User: What surface does this nanobody cover on its target, a dihydrodipicolinate reductase from Rhodobacterales?

Target: MRLSLGLSVLLVTAVPAMAEGWLSPEAFLARVAGKATIVTDAFGDRFGTEHFLPDRRVIWQYTADKSCLFGTWTPQRGAVCYSYDGGLENCLRYRPDGSGLTGVEWNSGVEGETYSLKIIDAPPPNCPGS

Starting nanobody: QVQLQESGGGLVQAGGSLRLSCAASGTIRSLYFIGWYRQAPGKERELVAGIYLRIFREYADSVKSRFTISRDNAKNTVYLQMNSLKPEDTAVYYCAASLRRDDTDTYWGQGTQVTVSS

Computed backbone of the complex, before any changes:
């Protein structure tokens, strides 16, 4: 009798490809927690950075004048919704884009402008008047 | 100079929806502010919704969750989607823009009437 060593067919279980779609707010946070994002619009203009701090705190800094907005974010129906001092707000959904992210405005189910985000390691900014 | 042209106003029953549009004669993506104000008879003009510094939105408390501001920078157009309209939303709606954060010059459209009947 031949001892048949069973050839283990390693079925590479394809991890179900998550549809190339939106990151959950939690998956987004996992990528940016303790880091910053350089934000560029669809026309190639860099105009600010978002710094992600503990307890869902954020600091936005404008590129042109270095002024800051302080705020928080919350998850809302799969979007990341920012709320800053002075009542300023925006909601975005994010998807992977190379080593960075694409962000798309998503306010009350309405898709808006698209942004490119580069994730960087940077300390929180020095903000005027803080 | 920025010229602003509103459209989309009209008469609607309470609970209905309208979408206002504001077409600008020039590029809007670099404006400090572009948005919507309203003025009801006998009342002061008030902010309804605005986009600040290309990305950030502000809404009056009375319209939060019902109204959504958006824009199309390629078309130089800003929109106000108004849902769940109430008689209290009856006003002339104005598109407005400012070039800089400390700019005292505000450019205004002609206004469009929104009337919400019960």
């Amino acid at each position: 009798m031949r001892l048949s060593l069973g050839l283990s067919v390693l079925l590479v279980t394809a991890v179900p490809a998550m549809a190339e779609g939106w990151l959950s707010p939690e998956a987004f946070l996992a990528r940016v927690a303790g880091k910053a994002t350089i934000v560029t619009d669809a026309f190639g203009d860099r105009f600010g950075t978002e710094h992600f701090l503990p307890d869902r705190r954020v600091i936005w800094q404008y590129t042109a004048d270095k002024s800051c907005l302080f705020g928080t974010w919350t998850p809302q129906r799969g979007a990341v919704c920012y709320s800053y001092d002075g009542g300023l707000e925006n909601c975005l959904r994010y998807r992977p884009d190379g080593s960075g992210l694409t962000g798309v405005e998503w306010n009350s189910g309405v898709e808006g402008e698209t942004y490119s985000l580069k994730i960087i390691d940077a300390p929180p900014p020095n903000c005027p008047g803080s | 100079q920025v010229q602003l042209q509103e459209s989309g106003g009209g008469l609607v029953q309470a609970g209905g929806s309208l979408r206002l549009s504001c077409a600008a004669s020039g590029t809007i993506r670099s404006l400090y502010f572009i948005g919507w104000y309203r003025q009801a008879p006998g009342k002061e003009r008030e902010l309804v919704a605005g986009i600040y510094l290309r990305i950030f939105r502000e809404y009056a408390d009375s319209v939060k969750s019902r109204f959504t501001i958006s824009r199309d920078n390629a078309k130089n157009t800003v929109y106000l989607q108004m849902n769940s309209l109430k008689p209290e939303d009856t006003a002339v709606y104005y598109c407005a823009a400012s070039l800089r954060r400390d700019d005292t010059d505000t450019y205004w459209g002609q206004g469009t009437q929104v009337t919400v009947s019960s």

Advisor: It covers a face of strands rich in aromatic and aliphatic side chains, bordered by acidic residues. Numbering runs sequentially along each chain, without an antibody scheme. All structures and outcomes here are computed, not measured. Each variant is compared with the template, the best design so far.

User: I'm thinking about L53K in the binder's CDR2. Worth it?

Advisor: Not for binding; little change is expected. Leu53 rests against the target's Tyr62. The lysine variant cannot be placed reliably, so contacts offer no explanation, and leucine stays.

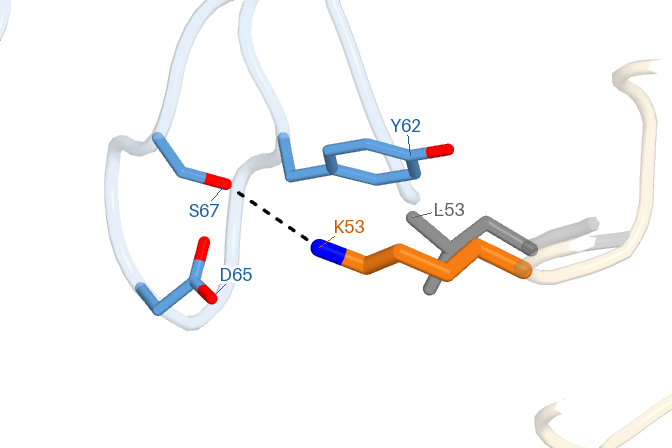
L53K near target Tyr62, Asp65 and Ser67, with the old side chain gray, the new one orange and target residues blue. Only one of the repeated predictions is pictured each time, with dashes for its possible hydrogen bonds; the text goes by what most predictions agree on, which may be fewer bonds.

User: If E58Y were adopted in CDR2, would it be worth keeping?

Advisor: Yes, predicted binding improves greatly, and this becomes the template. Either side chain only grazes the target's Gly86, Gly87 and Leu88, so local contacts don't explain the gain. Shedding a negative charge near an acidic target may help. Elsewhere, the binder's Arg101 gains a salt bridge to Asp65.

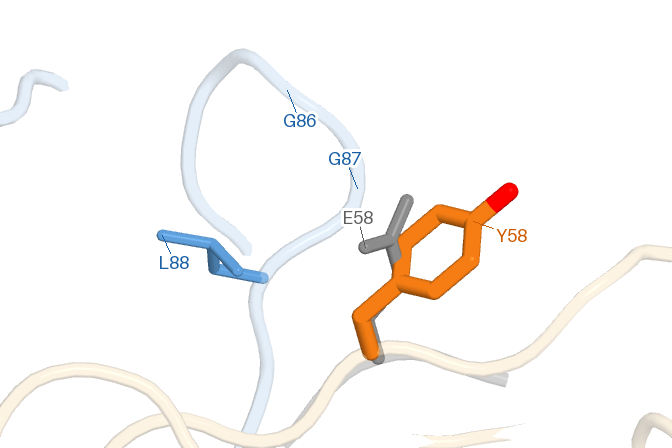
E58Y beside target Gly86, Gly87 and Leu88.

User: Give a verdict on I55L with R57T, both in CDR2: tighter, looser or the same?

Advisor: Much looser, by prediction. Ile55 lies against the target's Phe47 and Tyr115, while Arg57 pairs backbones with Glu89, hydrogen-bonds to Asn90 and forms a salt bridge with Glu105. The variant has no dependable pose, and neither mutation can be blamed individually.

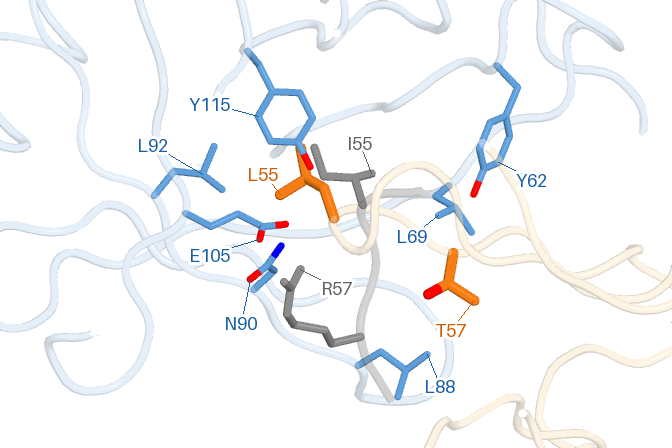
I55L and R57T, with target residues including Asn90, Glu105 and Tyr115.

User: What does R29S in CDR1 do to binding?

Advisor: Negative, and strongly so in the prediction. Arg29 touches the target's Phe43 and forms salt bridges with Asp41 and Asp45. With serine, the binder's placement becomes uncertain, suggesting that this charge pairing anchors the current pose.

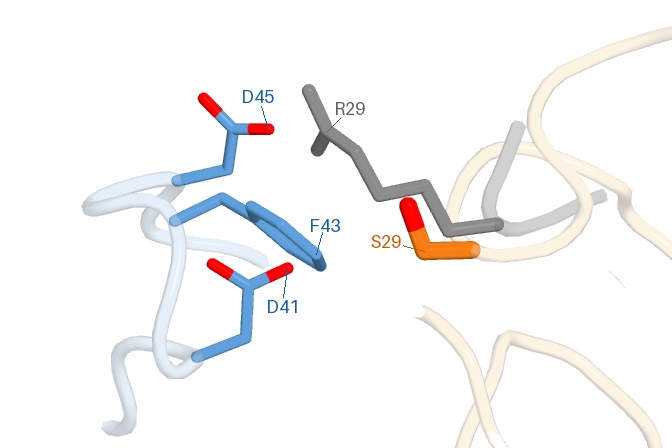
R29S near target Asp41, Phe43 and Asp45.

User: Is R29A together with I55Y worth trying?

Advisor: Probably not; binding is predicted to fall. Ala29 still meets the target's Phe43 but gives up the salt bridges. Tyr55 keeps the isoleucine's contacts and adds Leu92. The lost charge is a plausible cause, though the mutations aren't separated.

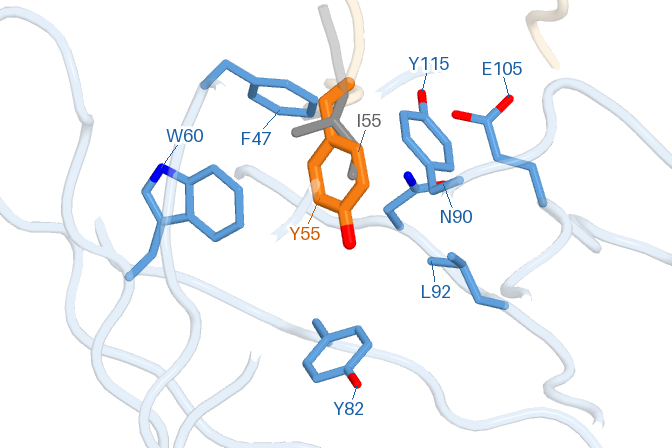
I55Y among target Phe47, Leu92 and Tyr115.

User: Would I55N alone be worth keeping?

Advisor: No, predicted binding declines sharply. Isoleucine's contacts with the target's Phe47 and Tyr115 give way to an unresolved pose. A small polar amide probably suits those rings poorly.

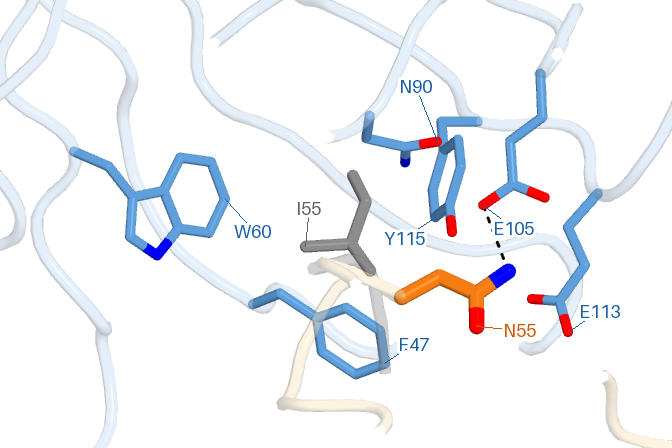
I55N near target Phe47, Asn90 and Tyr115.

User: What's the verdict on I55L with F56G in CDR2?

Advisor: Much tighter, as modelled, making this the template. The pose shifts, and Leu55 takes over the pocket that Phe56 filled, formed by the target's Trp60, Tyr62, Leu69, Tyr84 and Leu88. Gly56 makes only slight contact. The binder's Tyr32 and Leu53 now reach Phe47, while Arg29 and Arg54 lose their salt bridges to Asp41. Glycine's flexibility may let the loop reseat, but the credit belongs to the pair.

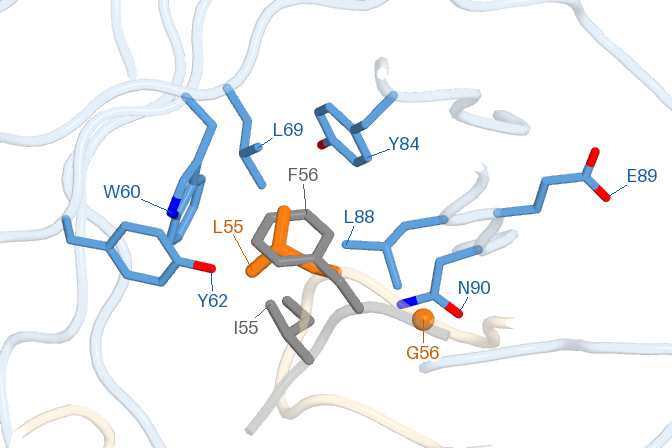
I55L and F56G, with target Trp60, Tyr62, Leu69, Tyr84 and Leu88.

User: And the effect of L53K on this template?

Advisor: Positive, by prediction, and it is carried forward. Leu53 now sits against the target's Phe47 and Tyr115. Lysine keeps the Phe47 contact and adds a salt bridge to Asp41. The same mutation made little difference earlier, so its value seems to depend on the shifted pose bringing an acid within reach.

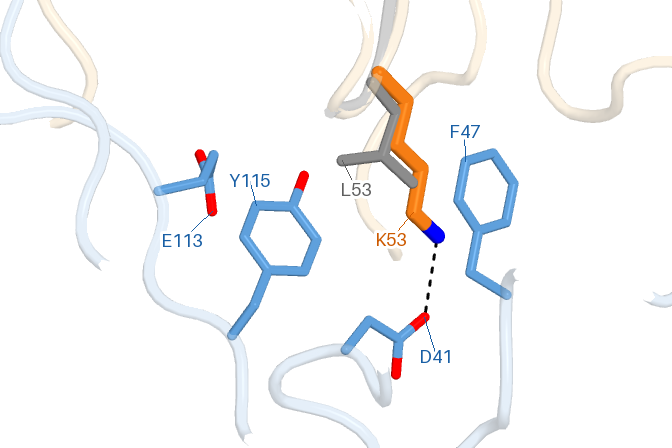
L53K with target Asp41, Phe47 and Tyr115.

User: I'm considering Y58H. Worth it?

Advisor: Not for binding; the prediction is about level, so tyrosine stays. Histidine turns a glancing contact into a hydrogen bond with the backbone of the target's Gly86. Since both rings do similarly well, the earlier gain probably doesn't require tyrosine specifically.

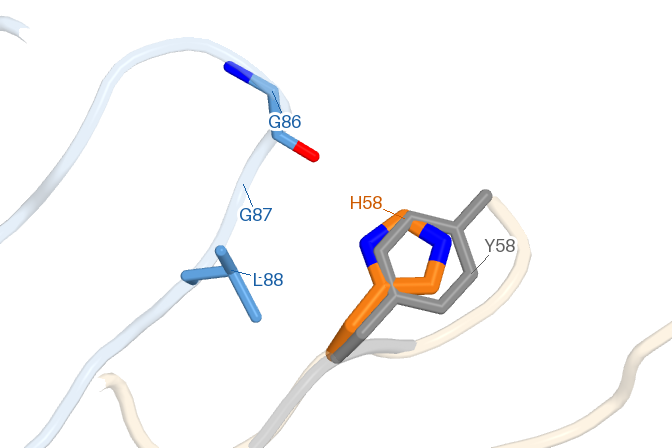
Y58H beside target Gly86, Gly87 and Leu88.

User: If L55F were adopted, would it be worth keeping?

Advisor: No, computed binding drops steeply. Phenylalanine touches the target's Trp60, Tyr62, Leu69 and Tyr84, as leucine does, and adds Leu88. Those contacts don't explain the loss; perhaps the rigid ring fits badly from this backbone position.

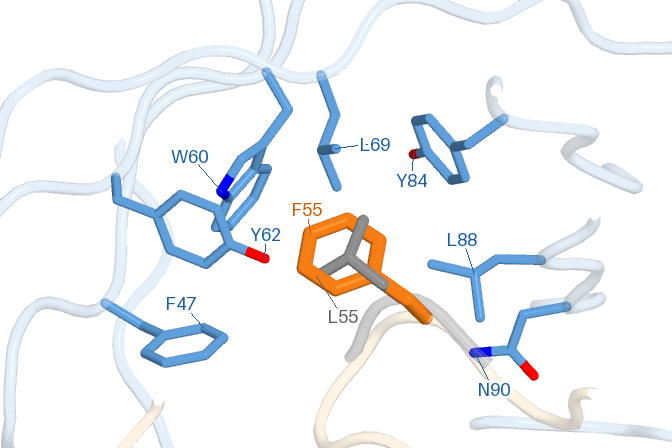
L55F among target Trp60, Tyr62, Leu69, Tyr84 and Leu88.

User: R29S with R57T: tighter, looser or the same?

Advisor: About the same, as predicted, so the template stands. Ser29 loses the salt bridge to the target's Asp45 and only brushes Phe43. Thr57 gives up contact with Asn107 but preserves the backbone hydrogen bond to Glu89. Both mutations featured in large losses earlier, so the shifted pose apparently relies less on these arginines.

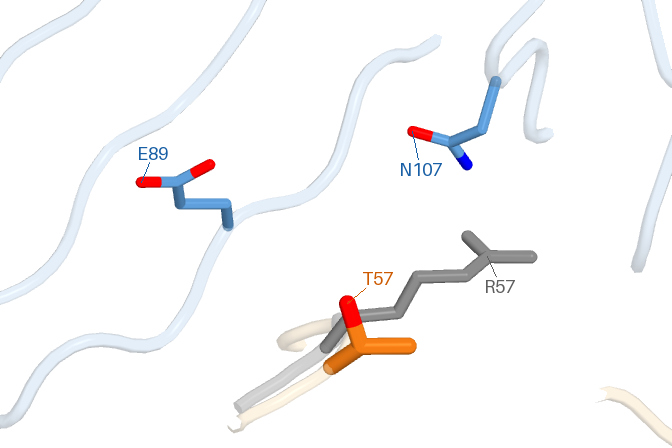
R57T with target Glu89 and Asn107.

User: How does R101T in CDR3 affect binding?

Advisor: Negative, in the prediction. Arg101 leans on the target's Tyr62, forms a salt bridge with Asp65 and hydrogen-bonds to Ser67. Threonine keeps Tyr62 but offers Asp65 only a hydrogen bond and misses Ser67. Charge and reach both seem useful here.

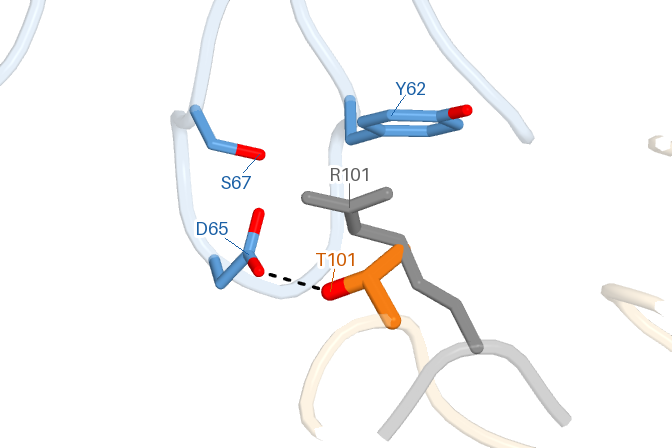
R101T with target Tyr62, Asp65 and Ser67.

User: How about S30R in CDR1 with R57T? Worth it?

Advisor: Probably, yes. A gain is predicted, and both mutations enter the template. Ser30 hardly reaches the target's Phe43, whereas arginine lies against it. Thr57 again keeps the backbone bond to Glu89 and loses Asn107. The new Phe43 contact may be responsible, but neither mutation is tested alone.

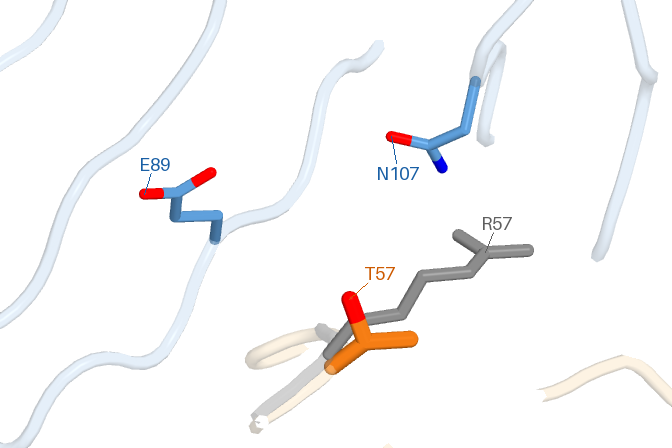
R57T beside target Glu89 and Asn107.

User: Would L55I with R101F be worth adopting?

Advisor: No, modelled binding declines. Ile55 trades the target's Tyr62 for Leu88. Phe101 touches Tyr62, Ser67 and Leu69 but loses the Asp65 salt bridge and Ser67 hydrogen bond. The binder's Asp102 also ends up near Asp65, where like charges could repel, and Thr57 loses its backbone bond. Either mutation could be at fault.

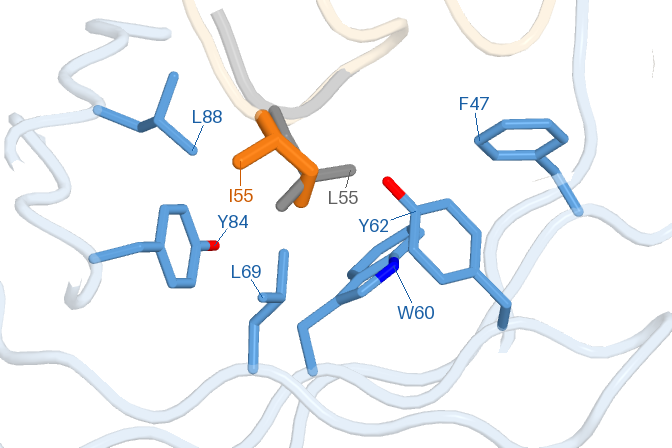
L55I among target Trp60, Tyr62, Leu69, Tyr84 and Leu88.

User: What's the verdict on R101T alone in the current template?

Advisor: Looser, the prediction says again. The salt bridge to the target's Asp65 becomes a hydrogen bond, and contacts with Ala64 and Ser67 disappear. The repeat strengthens the case for a long, positive side chain.

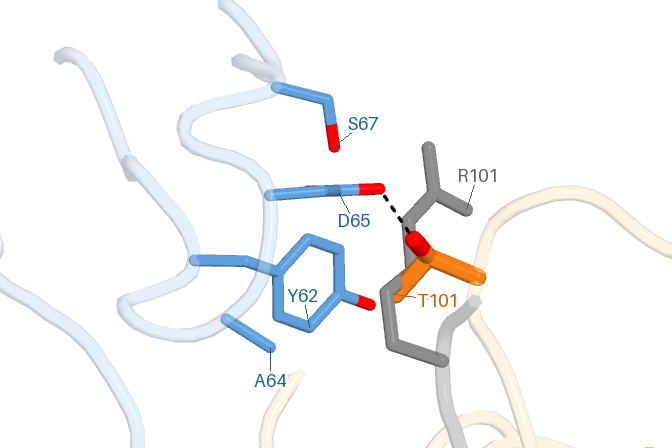
R101T with target Tyr62, Ala64, Asp65 and Ser67.

User: What's the effect of L55R with D102G in CDR3?

Advisor: Strongly negative, as computed. Arg55 retains the target's Trp60 and Tyr84 but loses Tyr62 and Leu69, and Gly102 no longer touches Ala64. Hydrogen bonds from the binder's Arg54 to Tyr84 and Thr57 to Glu89 also vanish. Putting a charge in a hydrophobic pocket is probably costly, though the glycine may contribute.

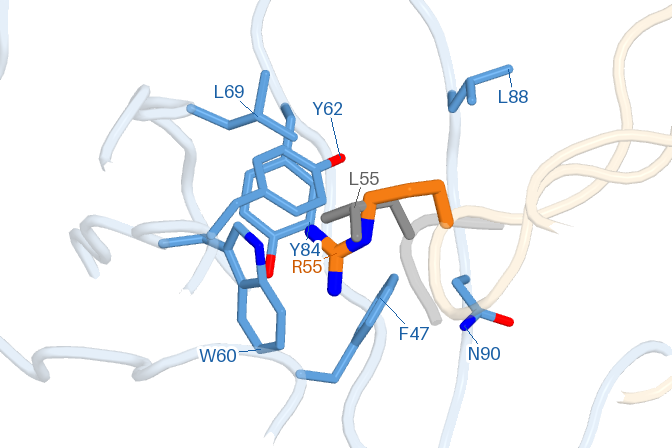
L55R among target Trp60, Tyr62, Leu69 and Tyr84.

User: I'm thinking about R54I in CDR2. Worth it?

Advisor: Probably not; weaker binding is expected. Arg54 runs along the target's Phe47, Trp60, Leu92 and Tyr115, with a salt bridge to Glu50 and a hydrogen bond to Tyr84. Isoleucine keeps the backbone bonds and much of the packing, adding Val39, but cannot make those polar side-chain contacts, which likely explains the loss.

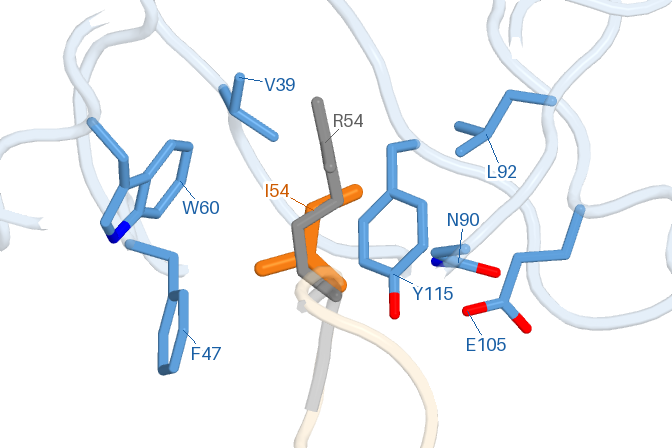
R54I with target Val39, Phe47, Trp60 and Tyr115.

User: If Y52W were adopted in CDR2, would it be worth keeping?

Advisor: Not especially; predicted binding barely changes, and tyrosine stays. Either ring rests on the target's Leu88, and the larger one finds no new partner.

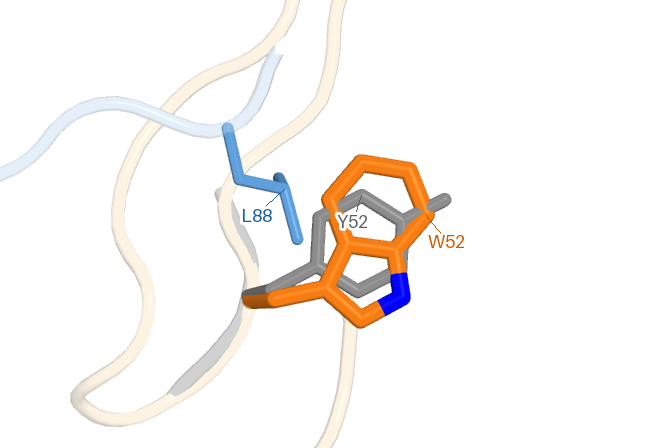
Y52W against target Leu88.

User: Which design comes out best, and what does this target want?

Advisor: The best carries S30R, L53K, I55L, F56G, R57T and E58Y. It is predicted to bind far better than the start, with a confidently modelled interface.

Its sequence: QVQLQESGGGLVQAGGSLRLSCAASGTIRRLYFIGWYRQAPGKERELVAGIYKRLGTYYADSVKSRFTISRDNAKNTVYLQMNSLKPEDTAVYYCAASLRRDDTDTYWGQGTQVTVSS

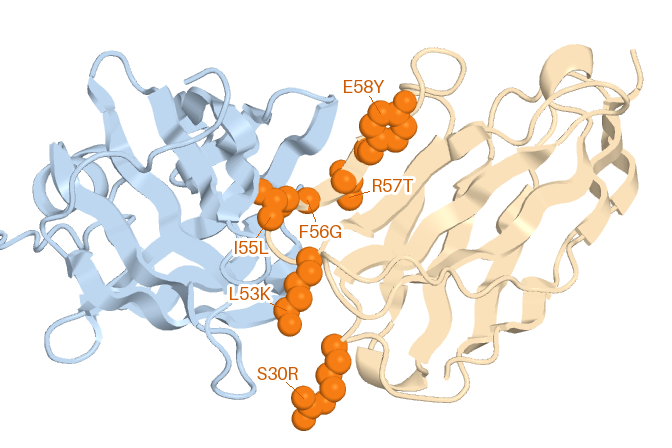
The final complex, with the target pale blue, the binder pale orange and side chains that differ from the start as orange spheres.

The predictions favor a hydrophobic CDR2 anchor surrounded by long, positive side chains. Leucine at binder position 55, introduced with Gly56, fills the pocket of the target's Trp60, Tyr62, Leu69 and Tyr84. The binder's Lys53, Arg54 and Arg101 each lie along aromatic rings while pairing with an acid: Asp41, Glu50 and Asp65, respectively. Arg30 covers the target's Phe43, and position 57 seems to need mainly its backbone bond to Glu89. Position 52 accepts tyrosine or tryptophan, and 58 tyrosine or histidine.

The predictions argue against glutamate at 58, phenylalanine at 55, probably a charge at 55, and shorter, uncharged replacements at 54 or 101. These preferences belong to the shifted pose, so a mutation deserves another look whenever the binder moves.